# Mutating a nanobody against an HTH cro/C1-type domain-containing protein

The target is an HTH cro/C1-type domain-containing protein: MPVLKTRIHELRKERKMQQSALAELVGVRRETIGNLENGKYNPSLKLAMDIAKVFGKPVEYIFQFEEEEK

The starting nanobody, numbered sequentially along its chain, is: EVQLLESGGGEVQPGGSLRLSCAASGFTFSDSFMSWYRQAPGKQREWVSVINDKGVAAYAESVKGRFTISRDNAKNTLYLQMSSLRAEDTAVYYCAKQSVSYYPLSFDSYYYWGQGTLVTVKP

Backbone model:
């Protein structure tokens, strides 16, 4: 199964932005941002695009899927 | 074509206030996320604040509680109300709109930038 990797934590820390602030900007709960940062689920396209707008980065820069080796 | 024109910069004493404006044209302002960045002499440009299309805002910790971002969609204008200004707030302030491209190899930046407006807080 592909594993979701994100740069959300990195980008948020660069701005000293709390998870709750990002969540409010993109209309989700803080726990959703936490789960995304930990690769726990795939975001909807709308959510991914809104996160990209917050950071001014392409969706593919922020979100990447990687295969885990067995 | 996207145009962003900042104004309202100037010199102020510590503890003073300024309101920056950014006149926007060339895109659907009401649908965009808008940001303020700043660049102090000899430093990298740093994020200050962002406001989404619904008016929800976030701020860098260094300005939280002192700066307020706002937008007037009828006037296509972004604002930054700055108060309790400090010497470390001295910088050129830039209005920014996210640049969107479907051809990623031709982009190094995903923001359009204005020309900047200088804010000087005297020591």
């Amino acid at each position: 199964m592909p594993v979701l990797k994100t740069r959300i934590h990195e980008l948020r820390k660069e701005r000293k932005m709390q998870q709750s602030a990002l969540a409010e900007l993109v209309g989700v709960r803080r726990e959703t941002i936490g789960n995304l940062e930990n690769g726990k689920y795939n975001p909807s396209l709308k959510l991914a695009m809104d996160i990209a707008k917050v950071f001014g980065k392409p969706v593919e820069y922020i979100f990447q899927f990687e295969e885990e080796e067995k | 074509e996207v145009q962003l024109l900042e104004s309202g910069g100037g010199e102020v004493q510590p503890g003073g206030s300024l309101r920056l404006s950014c006149a926007a044209s060339g895109f659907t302002f009401s649908d965009s996320f808008m940001s303020w960045y700043r660049q102090a002499p000899g430093k990298q440009r740093e994020w200050v604040s962002v406001i989404n299309d619904k008016g929800v805002a976030a701020y860098a910790e260094s300005v939280k509680g002192r700066f307020t971002i706002s937008r007037d969609n009828a006037k296509n204008t972004l604002y930054l109300q700055m108060s309790s200004l400090r010497a470390e707030d001295t910088a050129v302030y830039y209005c920014a709109k996210q640049s969107v491209s479907y051809y990623p190899l031709s982009f190094d930046s995903y923001y359009y930038w204005g020309q900047g407006t200088l804010v000087t807080v005297k020591p």

Every structure and outcome here is a computed prediction, untested at the bench.

## A57L/Q98H

Binder A57, in CDR2, grazes target L25, while Q98, in CDR3, lies against target K53 and G56 and hydrogen-bonds to the K53 backbone. Does A57L/Q98H reduce predicted affinity?

Yes, it does. H98 bonds to the backbone of target K53 and V54, and L57 remains peripheral. The binder shifts, gaining contacts through its V100 but losing those with target D50 and P58, which may explain the drop.

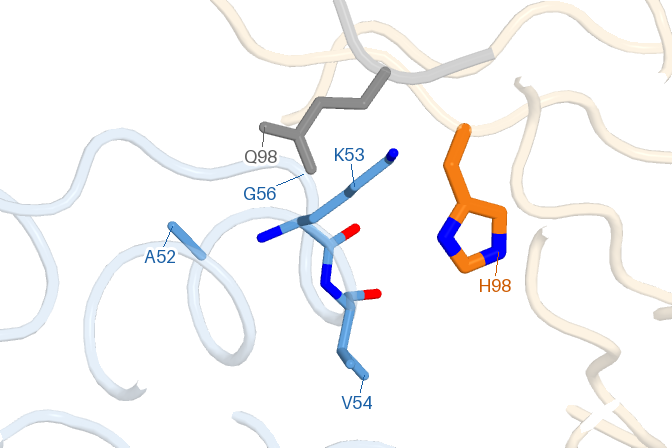
Q98H near target K53, V54 and G56, with the old side chain gray, the new one orange and target residues blue. In every panel, a dashed line is a polar contact in that particular model; the text follows the consensus of the predictions, so the two can differ.

## F33E/A57L/Y111N

Binder F33, in CDR1, rests on target D50, K53 and V54. Binder Y111, in CDR3, covers target F55 and G56, and A57 skims target L25. Suppose we are considering ordering F33E/A57L/Y111N: should we expect better or worse binding than the parent's?

Far worse, with no reliable placement on the target. Losing both aromatic surfaces is a likely cause.

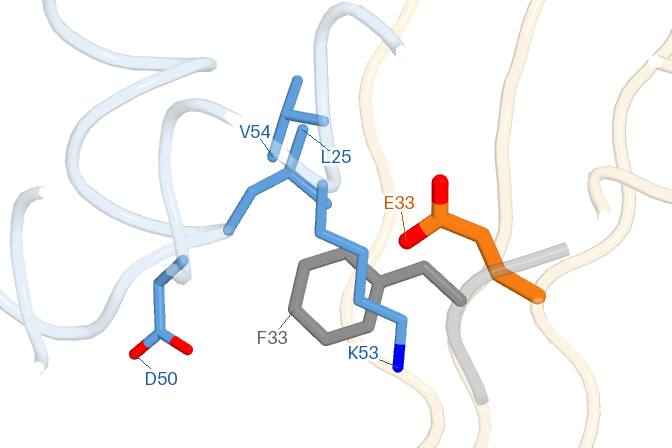
F33E beside target D50, K53 and V54.

## Q98G/Y102F

Binder Q98 still contacts target K53 and G56, whereas Y102, also in CDR3, has no stable partner. If we introduce Q98G/Y102F, does predicted binding go down?

No, it goes up, and this variant becomes the parent. G98 gives up the hydrogen bond, but F102 reaches target V59, and binder V100 settles against target M49 and K53. Glycine may let the loop adjust while phenylalanine suits a nonpolar patch, though neither is tested alone.

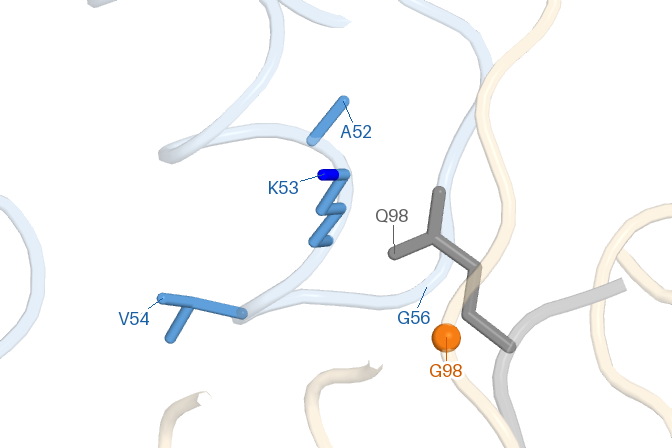
Q98G beside target K53 and G56.

## N52G/Y103R

Binder N52, in CDR2, hydrogen-bonds to the backbone of target L25, and Y103, in CDR3, brushes target P58. What does N52G/Y103R do to predicted affinity?

It reduces it sharply. G52 hardly reaches the target, and R103 finds no lasting contact. The missing asparagine bond is a plausible cause, although arginine may contribute.

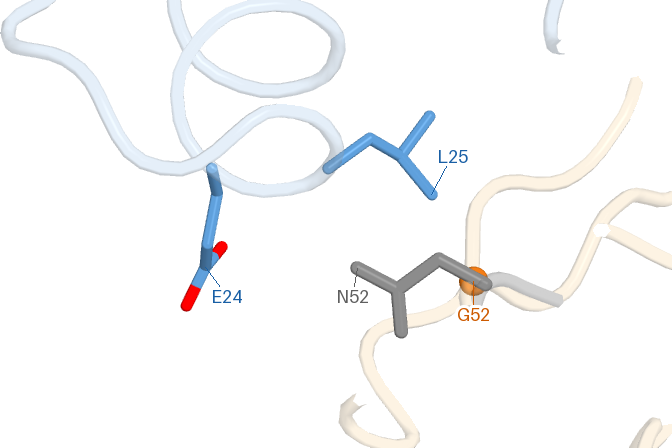
N52G near target E24 and L25.

## F33V/F102P

Binder F33 spans target D50, K53 and V54, and F102 touches target V59. Which is predicted to bind more strongly, F33V/F102P or the parent?

The parent. V33 keeps only target K53, and P102 disengages. Both replacements are nonpolar, so size and shape probably matter as well as hydrophobicity.

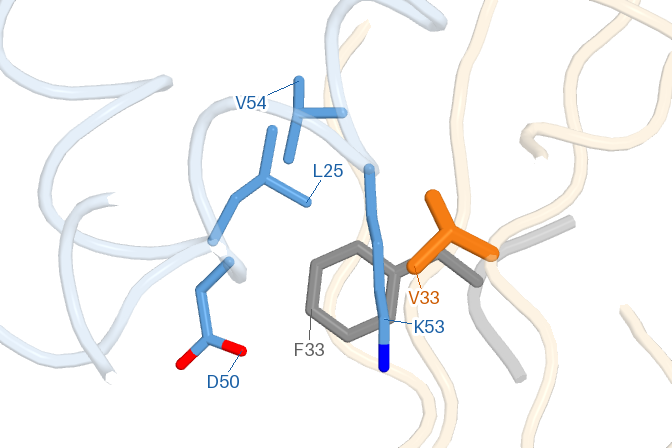
F33V with target D50, K53 and V54.

## F33D

This mutation changes only the binder ring lying across target D50, K53 and V54. Does F33D reduce predicted affinity?

Yes, severely, and no dependable complex emerges. Target K53 might seem to invite an acid, but aspartate removes the broad packing surface and would put negative charge near target D50.

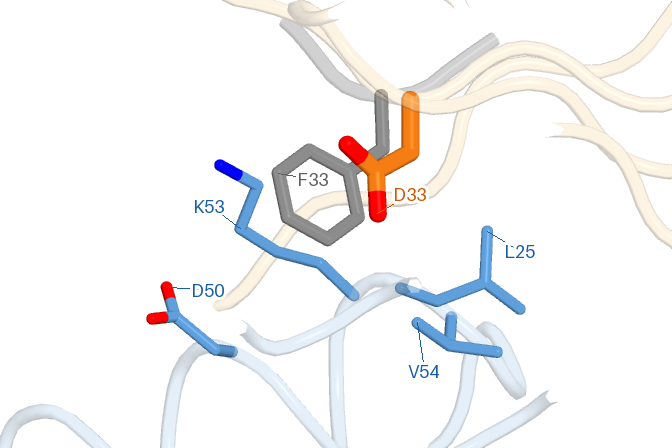
F33D next to target D50, K53 and V54.

## N52Y/F107K

Binder N52 bonds to the target's L25 backbone, and F107, in CDR3, leans on target Y61. Would an order for N52Y/F107K be expected to deliver a stronger binder or a weaker one?

A much weaker one, whose position on the target is uncertain. Tyrosine may crowd the asparagine's site, and lysine removes an aromatic pairing; either could be responsible.

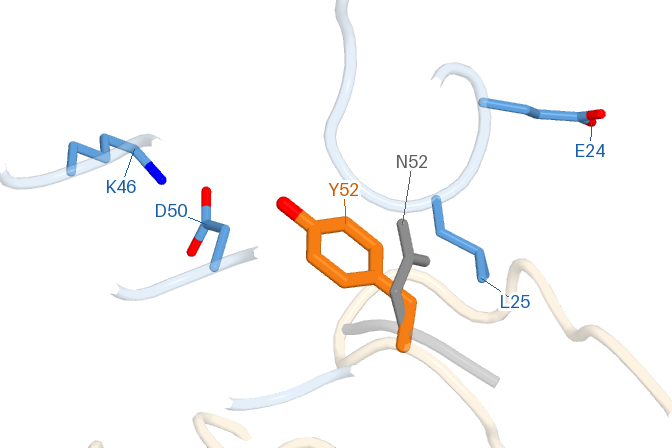
N52Y with target E24, L25, K46 and D50.

## F33Y/N52Y

Binder F33 sits on the target helix carrying D50, K53 and V54, while N52 holds the backbone of target L25. If we make both tyrosine, does predicted binding go down?

Yes, steeply, leaving no trustworthy bound arrangement. Keeping a ring at binder position 33 is not enough here, but with N52Y present we cannot blame that ring's added hydroxyl.

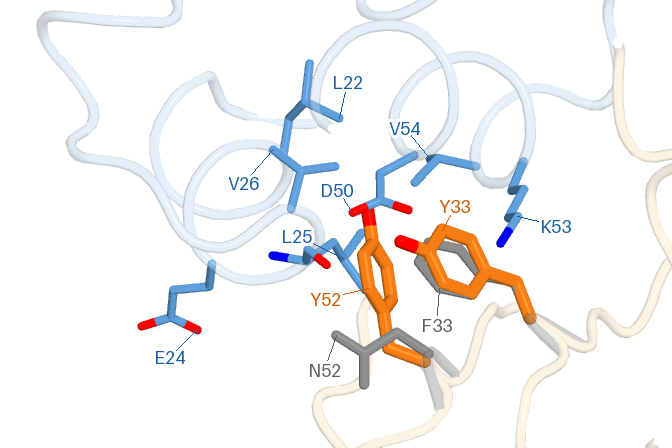
F33Y/N52Y laid onto the parent's pose, near target L25, D50, K53 and V54.

## Y111V

Binder Y111 covers target F55 and G56 and, in this parent, hydrogen-bonds to the backbone of target V54 and G56. What does Y111V do to modelled affinity?

It lowers it. Valine retains only the packing against target G56, suggesting that the ring, the hydrogen bonds or both are useful.

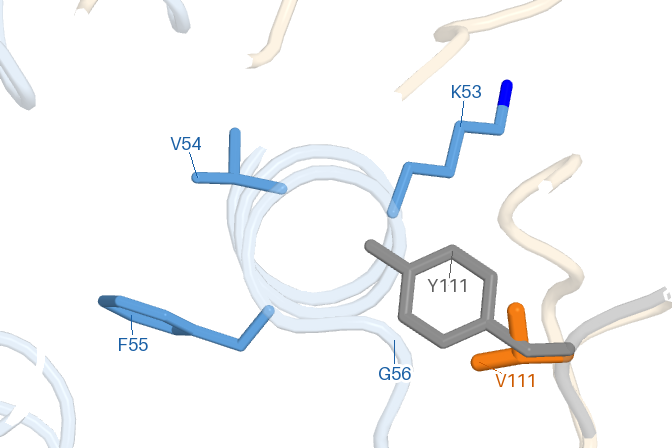
Y111V beside target V54, F55 and G56.

## V56R/S99E/F102H

Binder V56, in CDR2, contacts target E24 and L25. In CDR3, S99 skims target A52 and K53, and F102 meets target V59. How does V56R/S99E/F102H rank against the parent?

The parent is predicted to bind more strongly. R56 forms a salt bridge with target E24 but leaves L25, neither E99 nor H102 holds a contact, and binder Y111 loses target F55. The new charge pair apparently cannot repay the lost nonpolar packing.

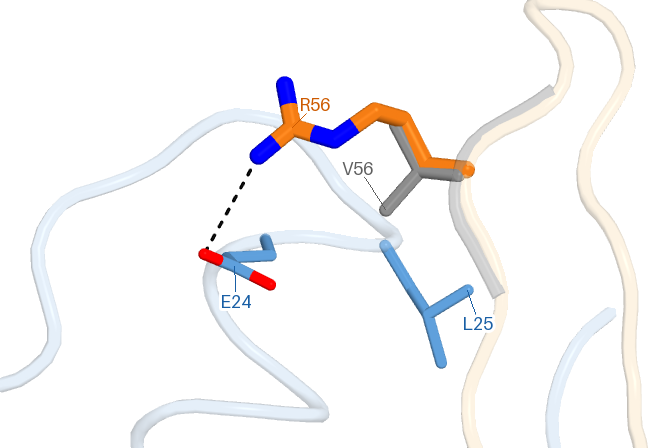
V56R near target E24 and L25.

## Y110T

Binder Y110, in CDR3, rests against target P58. Does shrinking it to threonine reduce predicted affinity?

No, it raises it, and Y110T is carried forward. T110 fits against target K57 and P58 and hydrogen-bonds to the backbone of target G56 and K57, including a main-chain pairing with G56. The smaller side chain probably lets the loops draw closer.

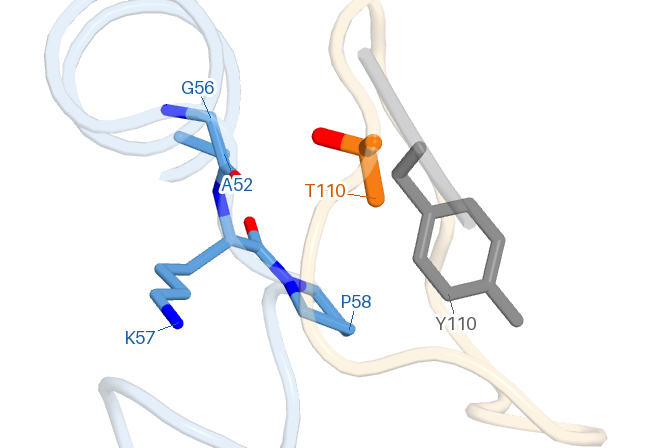
Y110T with target G56, K57 and P58.

## V56L/Y111V

Binder V56 touches target E24 and L25, while Y111 covers target F55 and G56 and bonds to the V54 backbone. Before ordering V56L/Y111V, should we expect binding to improve or decline?

It is predicted to decline greatly. L56 keeps only target E24, and V111 only target G56. Binder N52 and E61 gain packing with target L25 and K16, respectively, but framework Y37 loses its bond to target R15. Y111V is already unfavorable alone, and leucine may add to the disturbance.

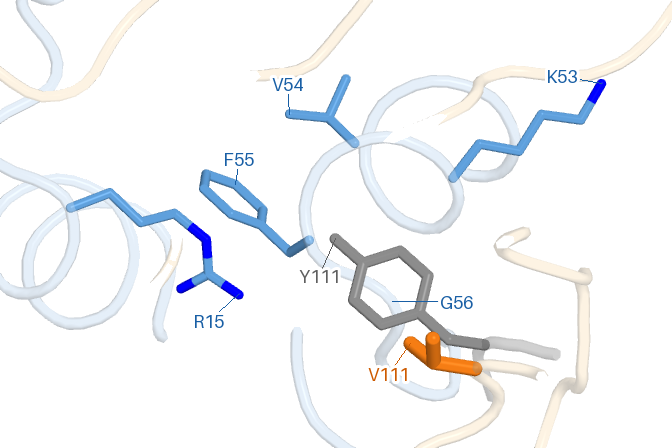
Y111V with target R15, V54, F55 and G56.

## S101M

Binder S101, in CDR3, shares a backbone hydrogen bond with target V59. If we put methionine there, does predicted binding go down?

Yes, it drops. M101 keeps that bond and adds packing against target P58, so the contacts do not explain the loss.

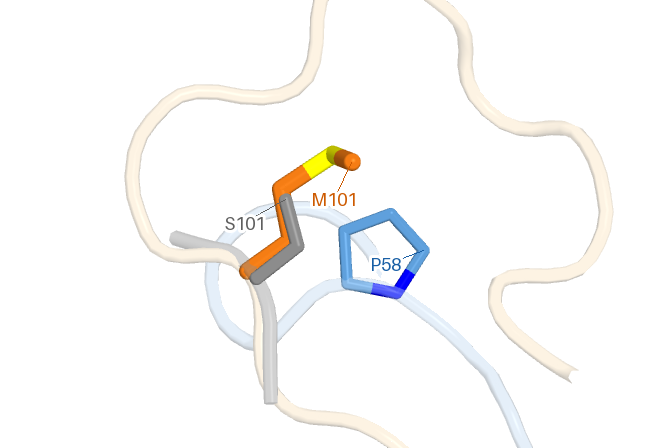
S101M near target P58.

## P104L

Binder P104, in CDR3, lies against target P58. What happens to computed affinity with P104L?

It stays about the same, and the parent is retained. L104 instead contacts target E60, through packing and a backbone hydrogen bond, in what seems an even trade.

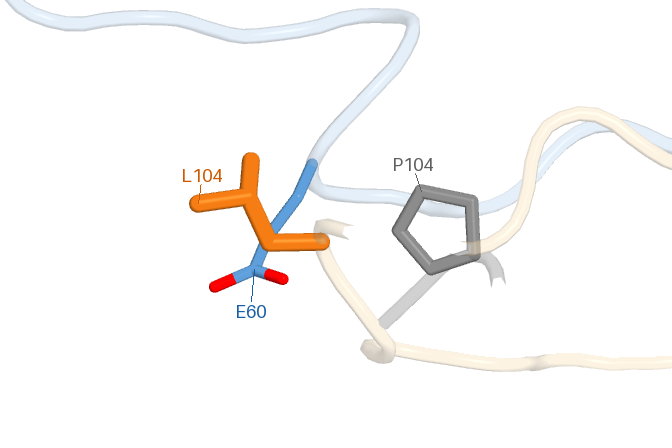
P104L near target E60, with the parent laid onto the variant's pose.

## F102Y/P104G

Binder F102 now nestles among target L45, M49 and V59, and P104 touches target P58. Which should bind more strongly, F102Y/P104G or the parent?

The parent, by a wide predicted margin. Both new residues disengage, binder V100 leaves target K53, and the main-chain pairings with target V59 and G56 disappear. A hydroxyl may be unwelcome in this nonpolar patch, glycine may loosen the loop, or both.

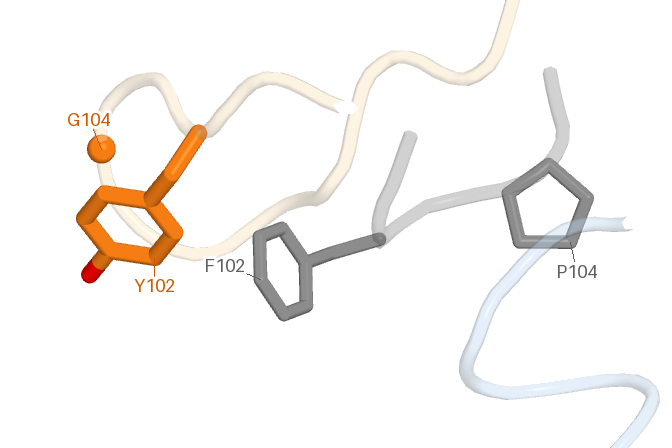
F102Y/P104G, with the parent laid onto the variant's pose and no target residue close enough to draw.

## S101K/P104S/Y111F

Binder S101 pairs with the target's V59 backbone, P104 meets target P58, and Y111 covers target F55 and G56 while bonding to target V54. Does S101K/P104S/Y111F reduce predicted affinity?

No, it raises it, making this variant the parent. K101 and S104 preserve their predecessors' contacts, F111 keeps the packing without the hydrogen bond, and binder Y103 gains contact with target E60. No single mutation earns the credit, but the ring at 111 appears more important than its hydroxyl.

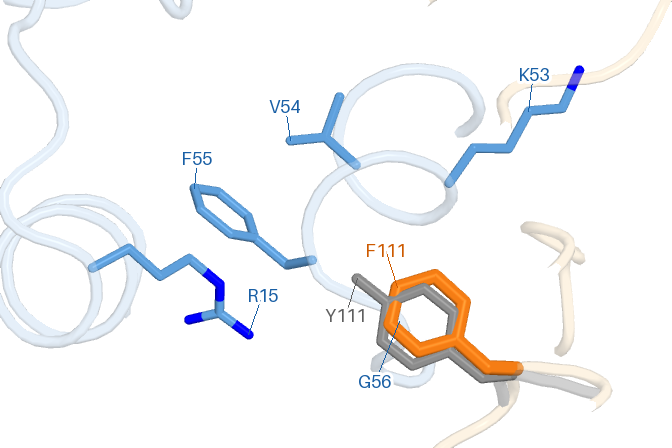
Y111F beside target V54, F55 and G56.

## F33I/V50Y/A58S

Binder F33 lies across target D50, K53 and V54, while V50 and A58, in CDR2, press against target L25. If we order F33I/V50Y/A58S, should we expect better or worse binding?

Far worse, with no credible docked structure. Ring loss at 33, crowding at 50 and added polarity at 58 could each spoil the fit.

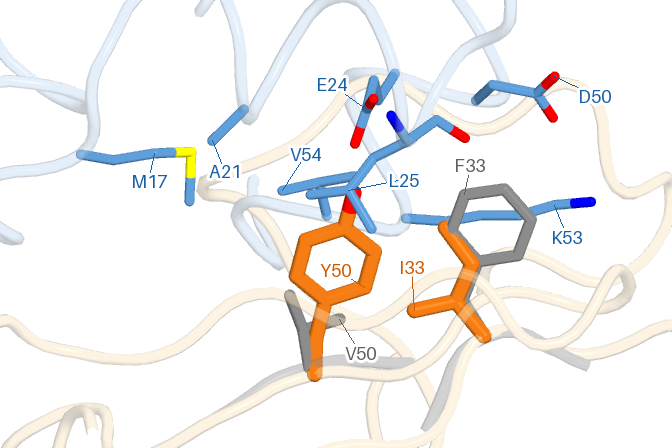
F33I/V50Y laid onto the parent's pose, near target M17, L25, K53 and V54.

## K101L

Binder K101 engages target V59 backbone to backbone. If we introduce leucine, does predicted binding go down?

No, it holds about steady, and the parent stays. L101 makes the same bond, which needs no particular side chain, though the earlier loss with methionine warns against assuming anything will do.

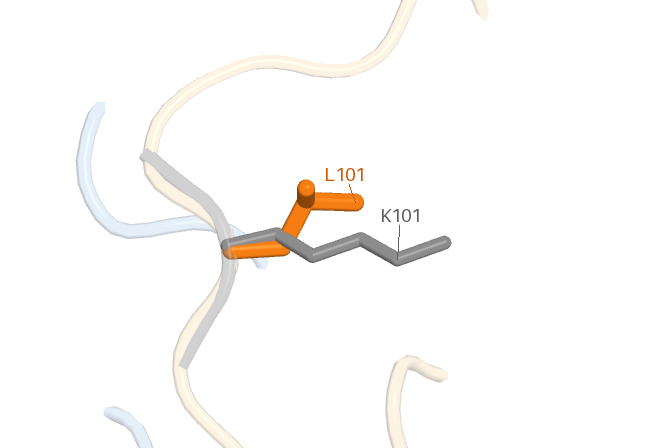
K101L, with no target residue near enough to be shown.

## What does this target want from a binder?

The best design carries Q98G/S101K/Y102F/P104S/Y110T/Y111F. Its interface is confidently modelled, and it is predicted to bind far better than the starting nanobody.

Its sequence is: EVQLLESGGGEVQPGGSLRLSCAASGFTFSDSFMSWYRQAPGKQREWVSVINDKGVAAYAESVKGRFTISRDNAKNTLYLQMSSLRAEDTAVYYCAKGSVKFYSLSFDSTFYWGQGTLVTVKP

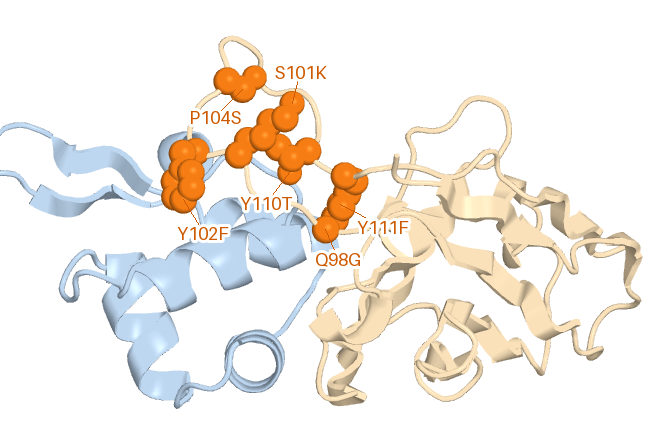
The final complex, with the target pale blue, the binder pale orange and side chains that differ from the start as orange spheres.

Against the target's helices, the predictions favor keeping the original binder residues: phenylalanine at 33 over target D50, K53 and V54, asparagine at 52 for its hydrogen bond, and compact nonpolar side chains at 50, 56 and 58 around target L25. Framework Y37 and W47, never varied here, contact the target around R15.

In CDR3, they favor phenylalanine at 102 against target L45, M49 and V59, threonine at 110 along the target's G56 to P58 loop, and an aromatic ring at 111 over target F55 and G56. Glycine is accommodated at binder position 98, position 101 contributes its backbone with lysine or leucine alike, and 104 accepts proline, leucine or serine.

The predictions disfavor an acid at binder position 33, methionine at 101 and valine at 111. On the less direct evidence of combined mutations, they also disfavor replacing binder N52, putting a polar ring or proline at 102, and giving up nonpolar packing for a salt bridge.